The target is a glycosyltransferase family 2 protein from Roseburia, possibly just one domain of it.

Target sequence: MSEKVSVIVSVHNVAPFVAKCIESIGNQEYQNLEIILIDDGSTDNSGEICDVFAKKDNRIRVIHKRNAGVSAARNTGIEACTRDDICFVDGDDYVIPDYVRKLFLLQ

The binder is a nanobody, and both chains are numbered sequentially rather than by an antibody scheme.

Starting binder: EVQLVESGGGLVQAGGSLGLSCSASGLVSSILLIGWYRQAPGKQREFVARIARSGKTRYADTVKGRFTISRDNAKNTVYLQMNSLKPEDTAVYYCSSISSSGRTYWGQGTLVTVSS

Predicted structure:
């Protein structure tokens, strides 16, 4: 069975950073991804930026919710994900190109 | 913060059944997701089954219909009932959890051997 991955991104008021975050995930060497962006009640343009990326990449889905903090946002992502493996990325961070592949090597 | 201890592994003949347990301790209220992975010799670790805080479950295609994950919240224990076992189910089975902090915790593993 090929491994299938859900990447859950918590997003709250990170407009200066979130485009780079989403691009780094979309450009992973491992491409079989479900990407779930959880907009945790952003009041800046973060949510709109997420929506723009979802239109460009059919692996991306955005969930807009009322702000309740990163733990609640992560739980929302867990409940929505459909893939075998799950990893989290914060919306103000970015990941190296082999990040997802390395996560599934034996620890 | 979170400790996970597996039990119930052993030797079983093909077609048989075996139940695994995963006992969680420490900051158990932080657990968002808990489940099972397995690793056969010379292979990468693969997902088996998981159960979310809501009780929603997911199974790998290779075990669906044969394995059942369940939880006893009073005992902080997750169970994996494995039925119709095949030699290819032979692996070390690991309990794993994801906390509200985003951190992943692993147990030490329990060996399941399915003989033909």
């Amino acid at each position: 069975m090929s491994e299938k991955v859900s990447v859950i991104v918590s997003v709250h008021n990170v407009a200066p950073f979130v485009a780079k975050c989403i691009e780094s995930i979309g450009n992973q060497e491992y491409q079989n991804l479900e990407i779930i962006l959880i907009d945790d009640g952003s009041t800046d343009n973060s949510g709109e930026i997420c929506d723009v990326f979802a239109k460009k990449d059919n692996r991306i889905r955005v969930i807009h919710k009322r702000n309740a903090g990163v733990s609640a946002a992560r739980n929302t992502g867990i409940e929505a994900c459909t893939r075998d493996d799950i990893c989290f990325v914060d919306g103000d961070d970015y990941v190296i190109p082999d990040y997802v592949r390395k996560l599934f090597l034996l620890q | 913060e979170v400790q996970l201890v597996e039990s119930g592994g052993g030797l079983v003949q093909a077609g048989g059944s075996l139940g695994l347990s995963c006992s969680a301790s420490g900051l158990v209220s932080s657990i968002l997701l808990i489940g099972w992975y397995r690793q056969a010799p010379g292979k990468q670790r693969e997902f088996v089954a998981r159960i979310a805080r809501s009780g929603k479950t997911r199974y790998a295609d290779t075990v669906k219909g044969r394995f059942t994950i369940s939880r006893d919240n009073a005992k902080n224990t997750v169970y994996l009932q494995m039925n119709s076992l095949k030699p290819e189910d032979t692996a070390v089975y690991y309990c794993s959890s994801i906390s509200s902090s985003g951190r992943t915790y692993w147990g030490q593993g329990t060996l399941v051997t399915v003989s033909s």

The site on the target runs from a helix bearing Arg74, Ile78 and Glu79, through a loop containing Thr82, Arg83 and Asp84, to a strand carrying Ile86 and Phe88. All structures and binding effects here come from computation, not experiment. Each design makes one swap in the baseline, the best binder so far.

## Design 1: Arg58

The binder's Arg58, in CDR2, forms a salt bridge with target Asp84, rests against Arg83 and hydrogen-bonds to the Thr82 backbone. Is this binder improved by p.Arg58Lys?

Result: It appears so; predicted binding strengthens. Lysine keeps the salt bridge and lies against Arg83 and Asp84, but loses the Thr82 bond. Its slimmer tip may fit the loop more easily, though the contacts do not clearly explain the gain. Lys58 joins the baseline.

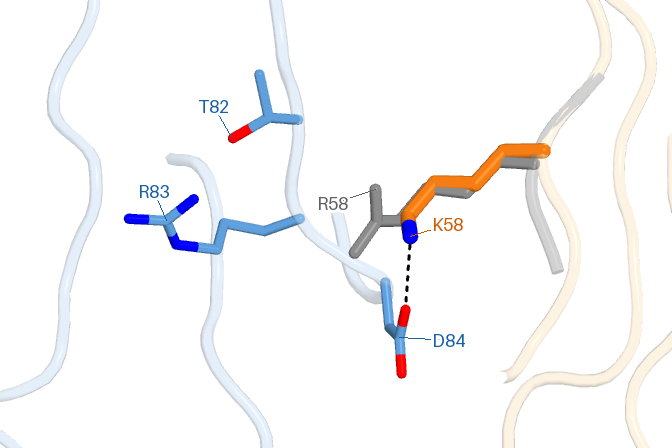
The p.Arg58Lys swap beside Thr82, Arg83 and Asp84, with the old side chain gray, the new one orange and target residues blue. Dashes in these pictures mark polar contacts in a single prediction; the description keeps to bonds found in a majority of the models.

## Design 2: Ser101

In the binder's CDR3, Ser101 hydrogen-bonds through its backbone to target Arg74. Is p.Ser101Lys predicted to give a better, worse or equivalent binder?

Result: A much worse binder, with no reliable placement on the target. A long, positive side chain may be repelled by Arg74.

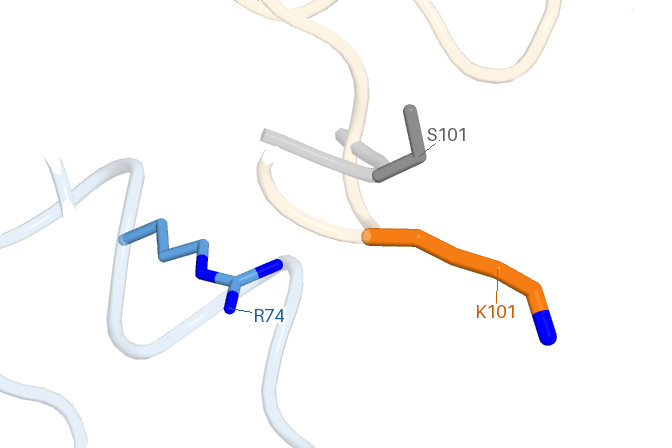
The p.Ser101Lys swap near target Arg74.

## Design 3: Ser99

The binder's Ser99, also in CDR3, only grazes target Phe88. Is my colleague right that p.Ser99Trp binds more poorly than the baseline?

Result: Yes, predicted binding is weaker. Tryptophan finds no lasting contact, and binder Asp61 now sits near the similarly charged target Glu3. The large ring may shift the binder without adding useful packing.

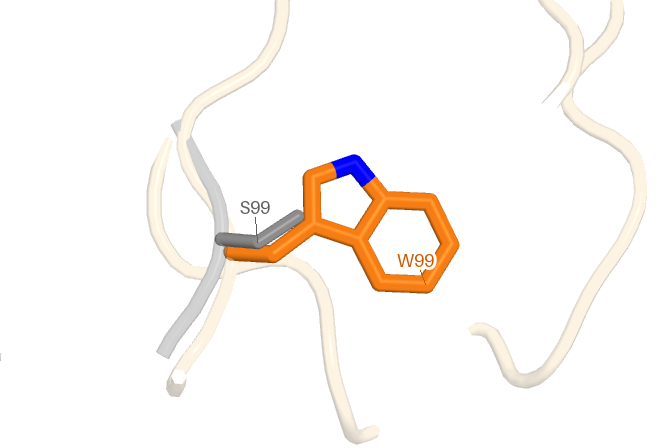
The p.Ser99Trp swap, with no target residue close enough to draw.

## Design 4: Ser54

The binder's Ser54, in CDR2, hydrogen-bonds to target Glu79. Would p.Ser54His likely compromise the binder's hold?

Result: Yes, severely; the prediction no longer settles on a bound arrangement. Histidine can donate a hydrogen bond, but its ring is probably too large to do so where the small hydroxyl does.

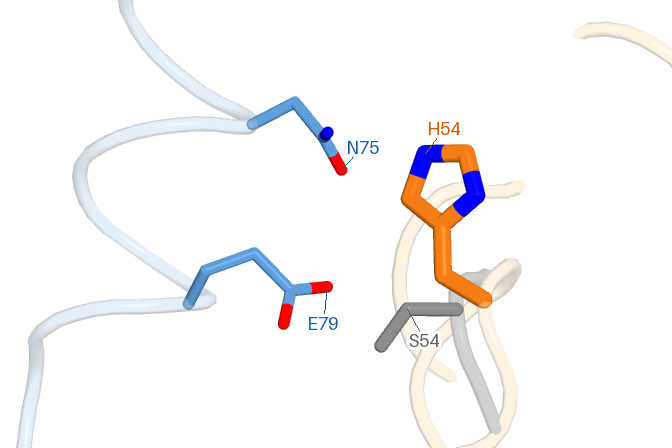
The p.Ser54His variant laid onto the baseline pose, with target Asn75 and Glu79.

## Design 5: Lys56

The binder's Lys56, in CDR2, hydrogen-bonds to the backbone of target Glu79. Would you expect p.Lys56Tyr to help engagement?

Result: No, it should greatly hinder it, and the modelled docking becomes uncertain. A rigid, neutral ring probably cannot replace a flexible amine reaching for a backbone carbonyl near the helix's end.

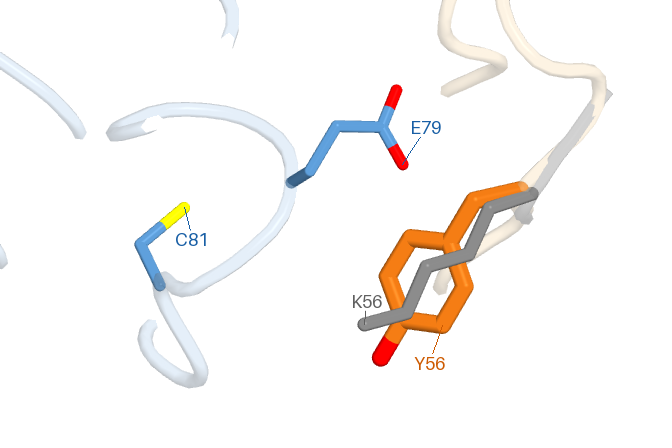
The p.Lys56Tyr variant laid onto the baseline pose, with target Glu79 and Cys81.

## Design 6: Ser100

The binder's Ser100, in CDR3, nestles against target Ser71 while its backbone hydrogen-bonds to Arg74. Is this binder improved by p.Ser100Asn?

Result: It appears not; predicted binding worsens sharply, leaving no dependable complex. Asparagine is still polar but larger, which suggests there is little room against the helix.

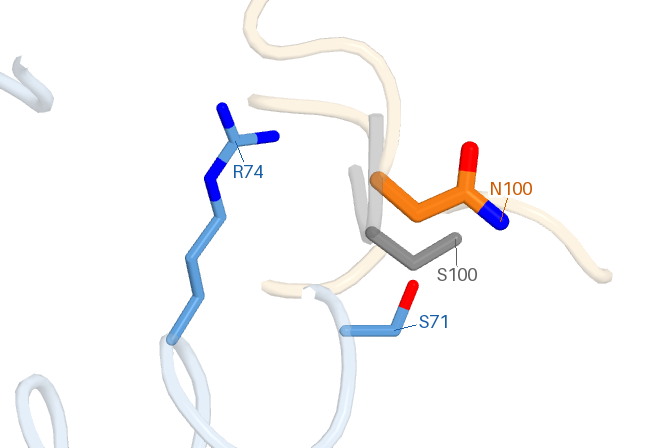
The p.Ser100Asn swap beside target Ser71 and Arg74.

## Design 7: Gly102

The binder's Gly102, in CDR3, brushes target Arg74 and Phe88. Is p.Gly102Lys predicted to be better, worse or equivalent?

Result: Much worse, and the binder's position becomes unclear. The loop may need glycine's flexibility or lack of bulk, and a positive charge near Arg74 could add to the cost.

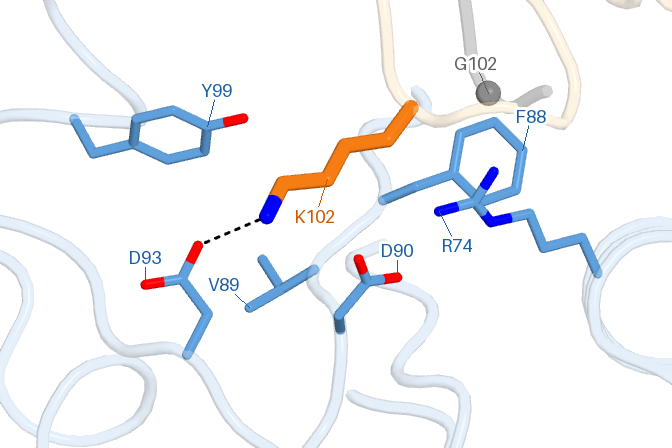
The p.Gly102Lys swap among target Arg74, Phe88, Val89, Asp90, Asp93 and Tyr99.

## Design 8: Lys56

The binder's Lys56 still bonds to the backbone of target Glu79. My colleague thinks p.Lys56Arg binds more poorly than the baseline; is that true?

Result: Yes, far more poorly in the prediction, which yields no trustworthy arrangement. Arginine keeps the charge yet fares badly, as tyrosine does, so lysine's compact tip probably matters.

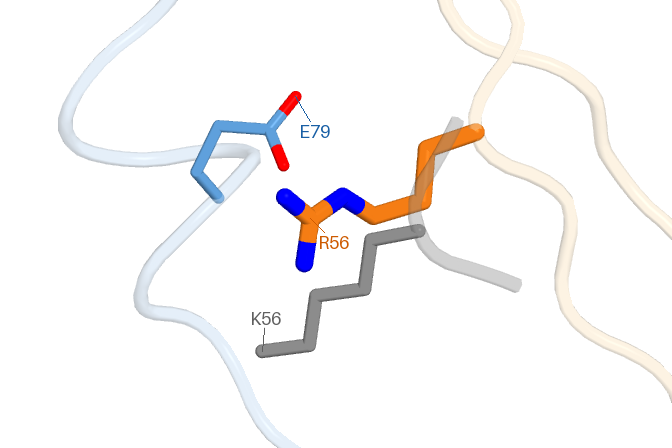
The p.Lys56Arg swap near target Glu79.

## Design 9: Ser100

The binder's Ser100 lies against target Ser71, its backbone bonded to Arg74. Would p.Ser100Leu likely compromise the hold?

Result: Yes, the predicted hold weakens greatly, with no clear docking. Nonpolar leucine fares like polar asparagine, pointing to size as the likely problem.

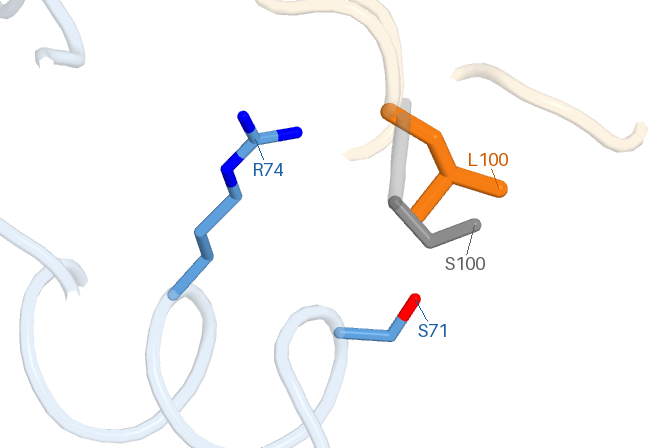
The p.Ser100Leu swap beside target Ser71 and Arg74.

## Design 10: Arg50

The binder's Arg50, in CDR2, hydrogen-bonds to the backbone of target Arg83 and Asp84 and leans on Ile86. Would you expect p.Arg50His to help engagement?

Result: No, it should hinder it badly; no convincing complex emerges. Histidine is shorter and mostly neutral, so it probably cannot reach and bridge those backbone carbonyls.

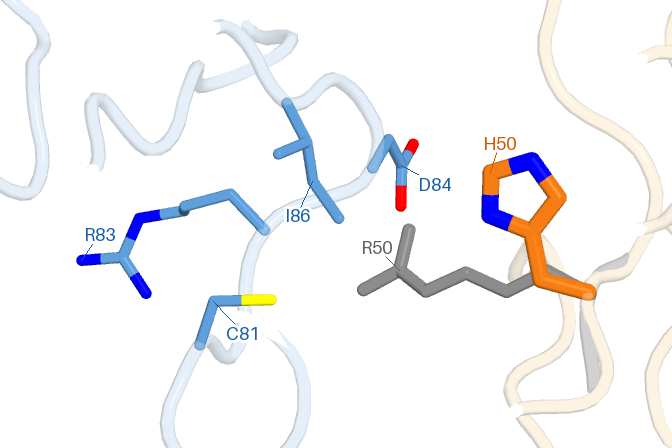
The p.Arg50His variant laid onto the baseline pose, with target Cys81, Arg83, Asp84 and Ile86.

## Design 11: Ile98

The binder's Ile98, in CDR3, sits against target Ile86 and Phe88. Is this binder improved by p.Ile98Met?

Result: It appears so; predicted binding is stronger. Methionine touches the same residues, so no new partner explains the gain. Its flexible, unbranched chain may mould better to this hydrophobic patch. Met98 joins Lys58 in the baseline.

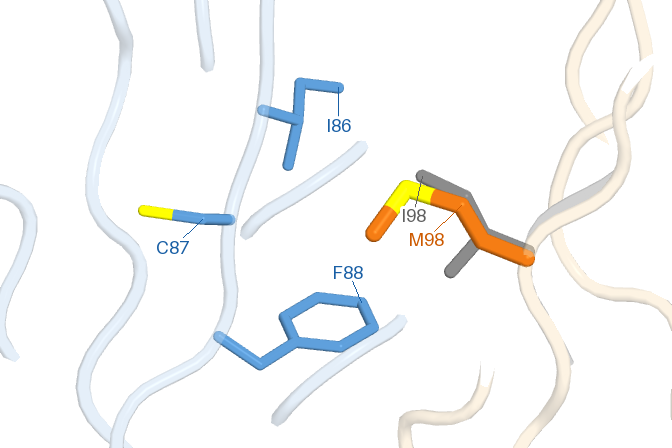
The p.Ile98Met swap beside target Ile86, Cys87 and Phe88.

## Design 12: Ser99

The binder's Ser99 still has only glancing contact with target Phe88. Is p.Ser99His predicted to be better, worse or equivalent?

Result: Much worse, with the docking left unresolved. Like tryptophan, histidine may disturb CDR3 and its neighboring contacts, though why the smaller ring costs more is unexplained.

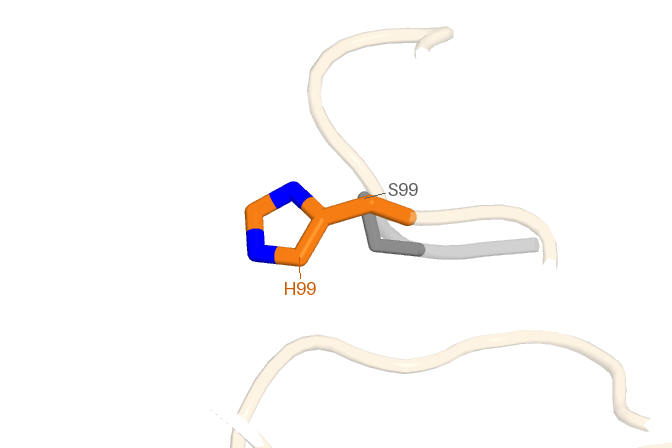
The p.Ser99His swap, with no target residue within drawing range.

## Design 13: Ala52

The binder's Ala52, in CDR2, lightly touches target Ile78 and Glu79. Is my colleague right that p.Ala52Val binds more poorly than the baseline?

Result: No, it is predicted to bind much more strongly. Valine fits against Ile78 and Glu79. Binder Ser54 also gains a hydrogen bond from its backbone to Glu79, and position 58 regains its bond to the Thr82 backbone. The added methyl groups probably fill a gap and seat CDR2 more snugly. Val52 joins the baseline.

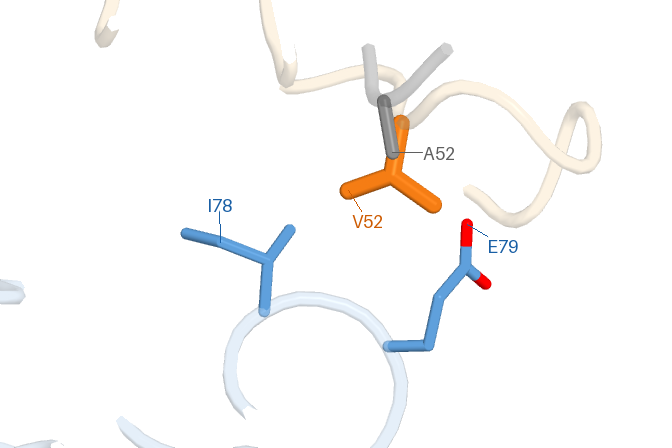
The p.Ala52Val swap beside target Ile78 and Glu79.

## Design 14: Arg50

The binder's Arg50 still spans the backbone of target Arg83 and Asp84 and contacts Ile86. Would p.Arg50Lys likely compromise the hold?

Result: Yes, drastically; the modelled binder has no assured placement. Lysine keeps the charge but, like histidine, lacks the broad guanidinium group that probably lets arginine bond to neighboring carbonyls at once.

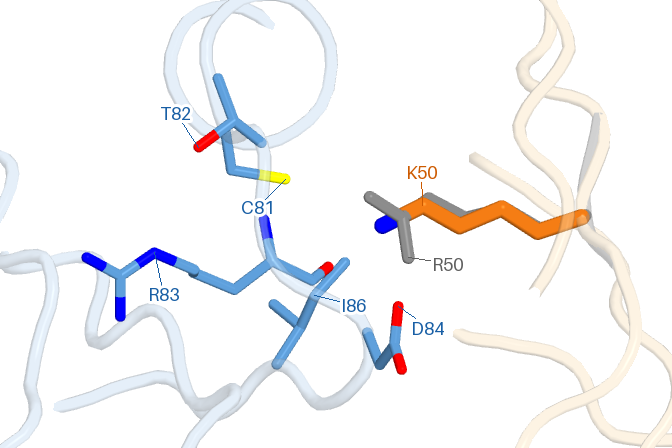
The p.Arg50Lys variant laid onto the baseline pose, with target Cys81, Thr82, Arg83, Asp84 and Ile86.

## Design 15: Arg53

The binder's Arg53, in CDR2, skims target Asn75 and Glu79. Would you expect p.Arg53Asn to help engagement?

Result: No, it is predicted to hinder it. Asparagine makes the same faint contacts, so these do not explain the decline. Lost longer-range attraction to the negative Glu79 is one possibility.

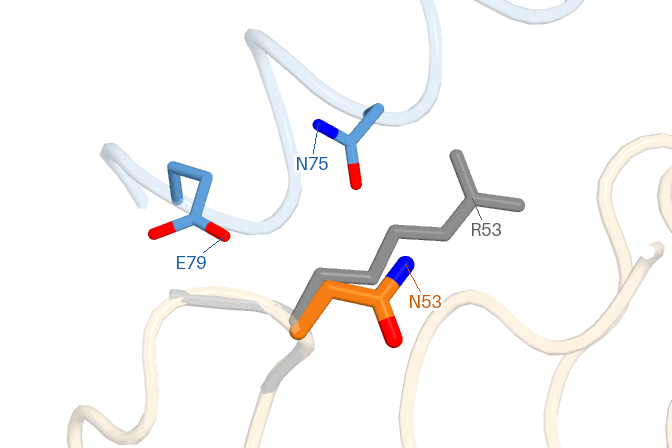
The p.Arg53Asn swap near target Asn75 and Glu79.

## Design 16: Lys58

The binder's Lys58 now lies along target Thr82, Arg83 and Asp84, with a hydrogen bond to the Thr82 backbone and a salt bridge to Asp84. Is this binder improved by p.Lys58Arg?

Result: It appears not; predicted binding is about the same. Arginine makes the same contacts. Lysine's earlier advantage may depend on its surroundings, which now include Val52 and Met98. The baseline keeps Lys58.

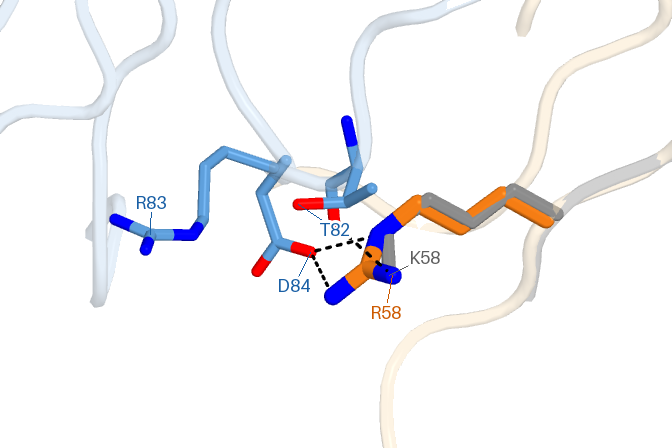
The p.Lys58Arg swap beside target Thr82, Arg83 and Asp84.

## Design 17: Ser99

The binder's Ser99 remains at the fringe of target Phe88. Is p.Ser99Arg predicted to be better, worse or equivalent?

Result: Much worse, with no credible bound arrangement. Arginine, histidine and tryptophan differ chemically but are all much larger than serine, suggesting that CDR3 tolerates bulk poorly here.

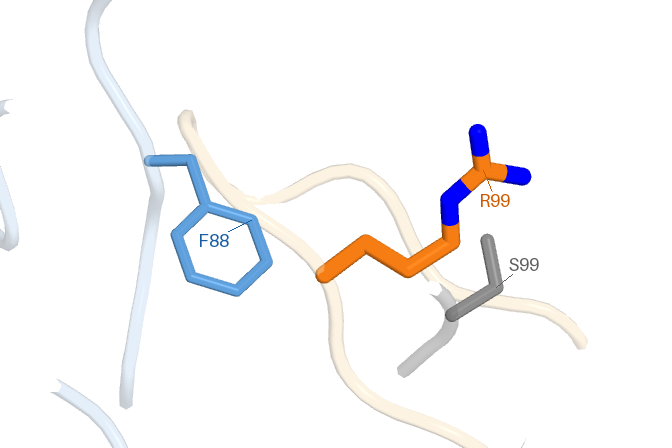
The p.Ser99Arg variant laid onto the baseline pose, with target Phe88.

## Design 18: Ser100

The binder's Ser100 retains its contact with target Ser71 and its backbone bond to Arg74. Does p.Ser100Phe bind more poorly than the baseline, as my colleague thinks?

Result: Yes, predicted binding is far weaker and the docking indeterminate. Like asparagine and leucine, phenylalanine probably crowds the helix and pushes the binder's backbone away from Arg74.

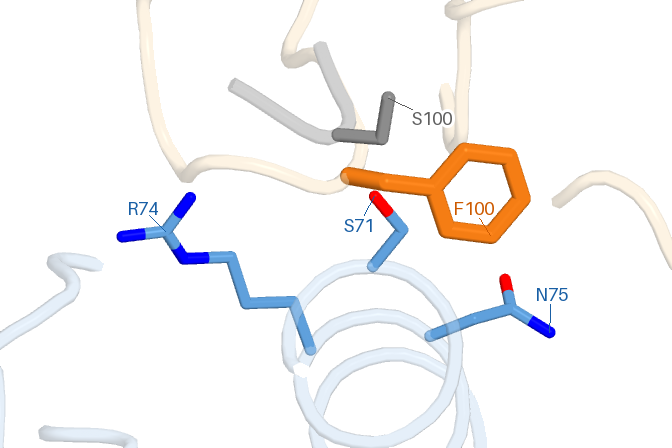
The p.Ser100Phe variant laid onto the baseline pose, with target Ser71, Arg74 and Asn75.

## What the target wants

The best binder is design 13, carrying p.Ala52Val/p.Arg58Lys/p.Ile98Met. It is predicted to bind far better than the starting nanobody, with a confidently modelled interface.

Final binder: EVQLVESGGGLVQAGGSLGLSCSASGLVSSILLIGWYRQAPGKQREFVARIVRSGKTKYADTVKGRFTISRDNAKNTVYLQMNSLKPEDTAVYYCSSMSSSGRTYWGQGTLVTVSS

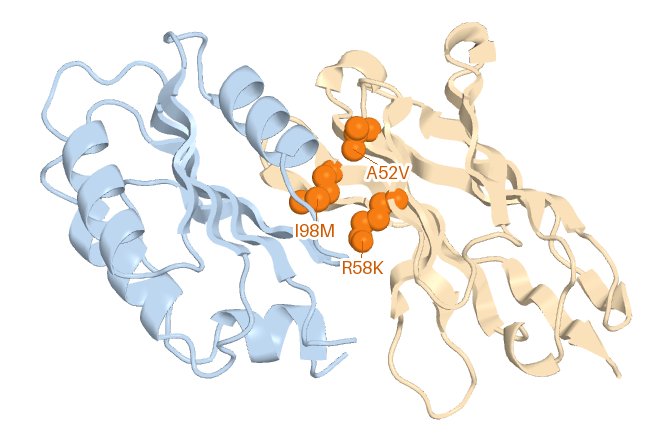
The final complex, with the target pale blue, the binder pale orange and the changed side chains as orange spheres.

Several untested binder residues support the modelled interface. In CDR1, Leu32 and Leu33 cover target Ile78. In the framework, Phe47 rests on target Asp84, while Tyr37, Gln44 and Arg45 hydrogen-bond to Asp85, the Leu105 backbone and Gln107, respectively.

The predictions favor modest hydrophobic adjustments: valine at binder position 52 against target Ile78 and Glu79, and methionine at 98 against Ile86 and Phe88. Around target Glu79 and the following loop, they favor arginine at binder positions 50 and 53, serine at 54 and lysine at 56. Position 58 accepts lysine or arginine opposite Asp84 in the final setting.

They also favor keeping the binder's Ser99, Ser100, Ser101 and Gly102 small, probably so that this stretch of backbone can approach target Arg74. The swaps to avoid are those that add bulk there or at position 54, and those that exchange lysine and arginine at 50 or 56, where shape appears to matter as well as charge.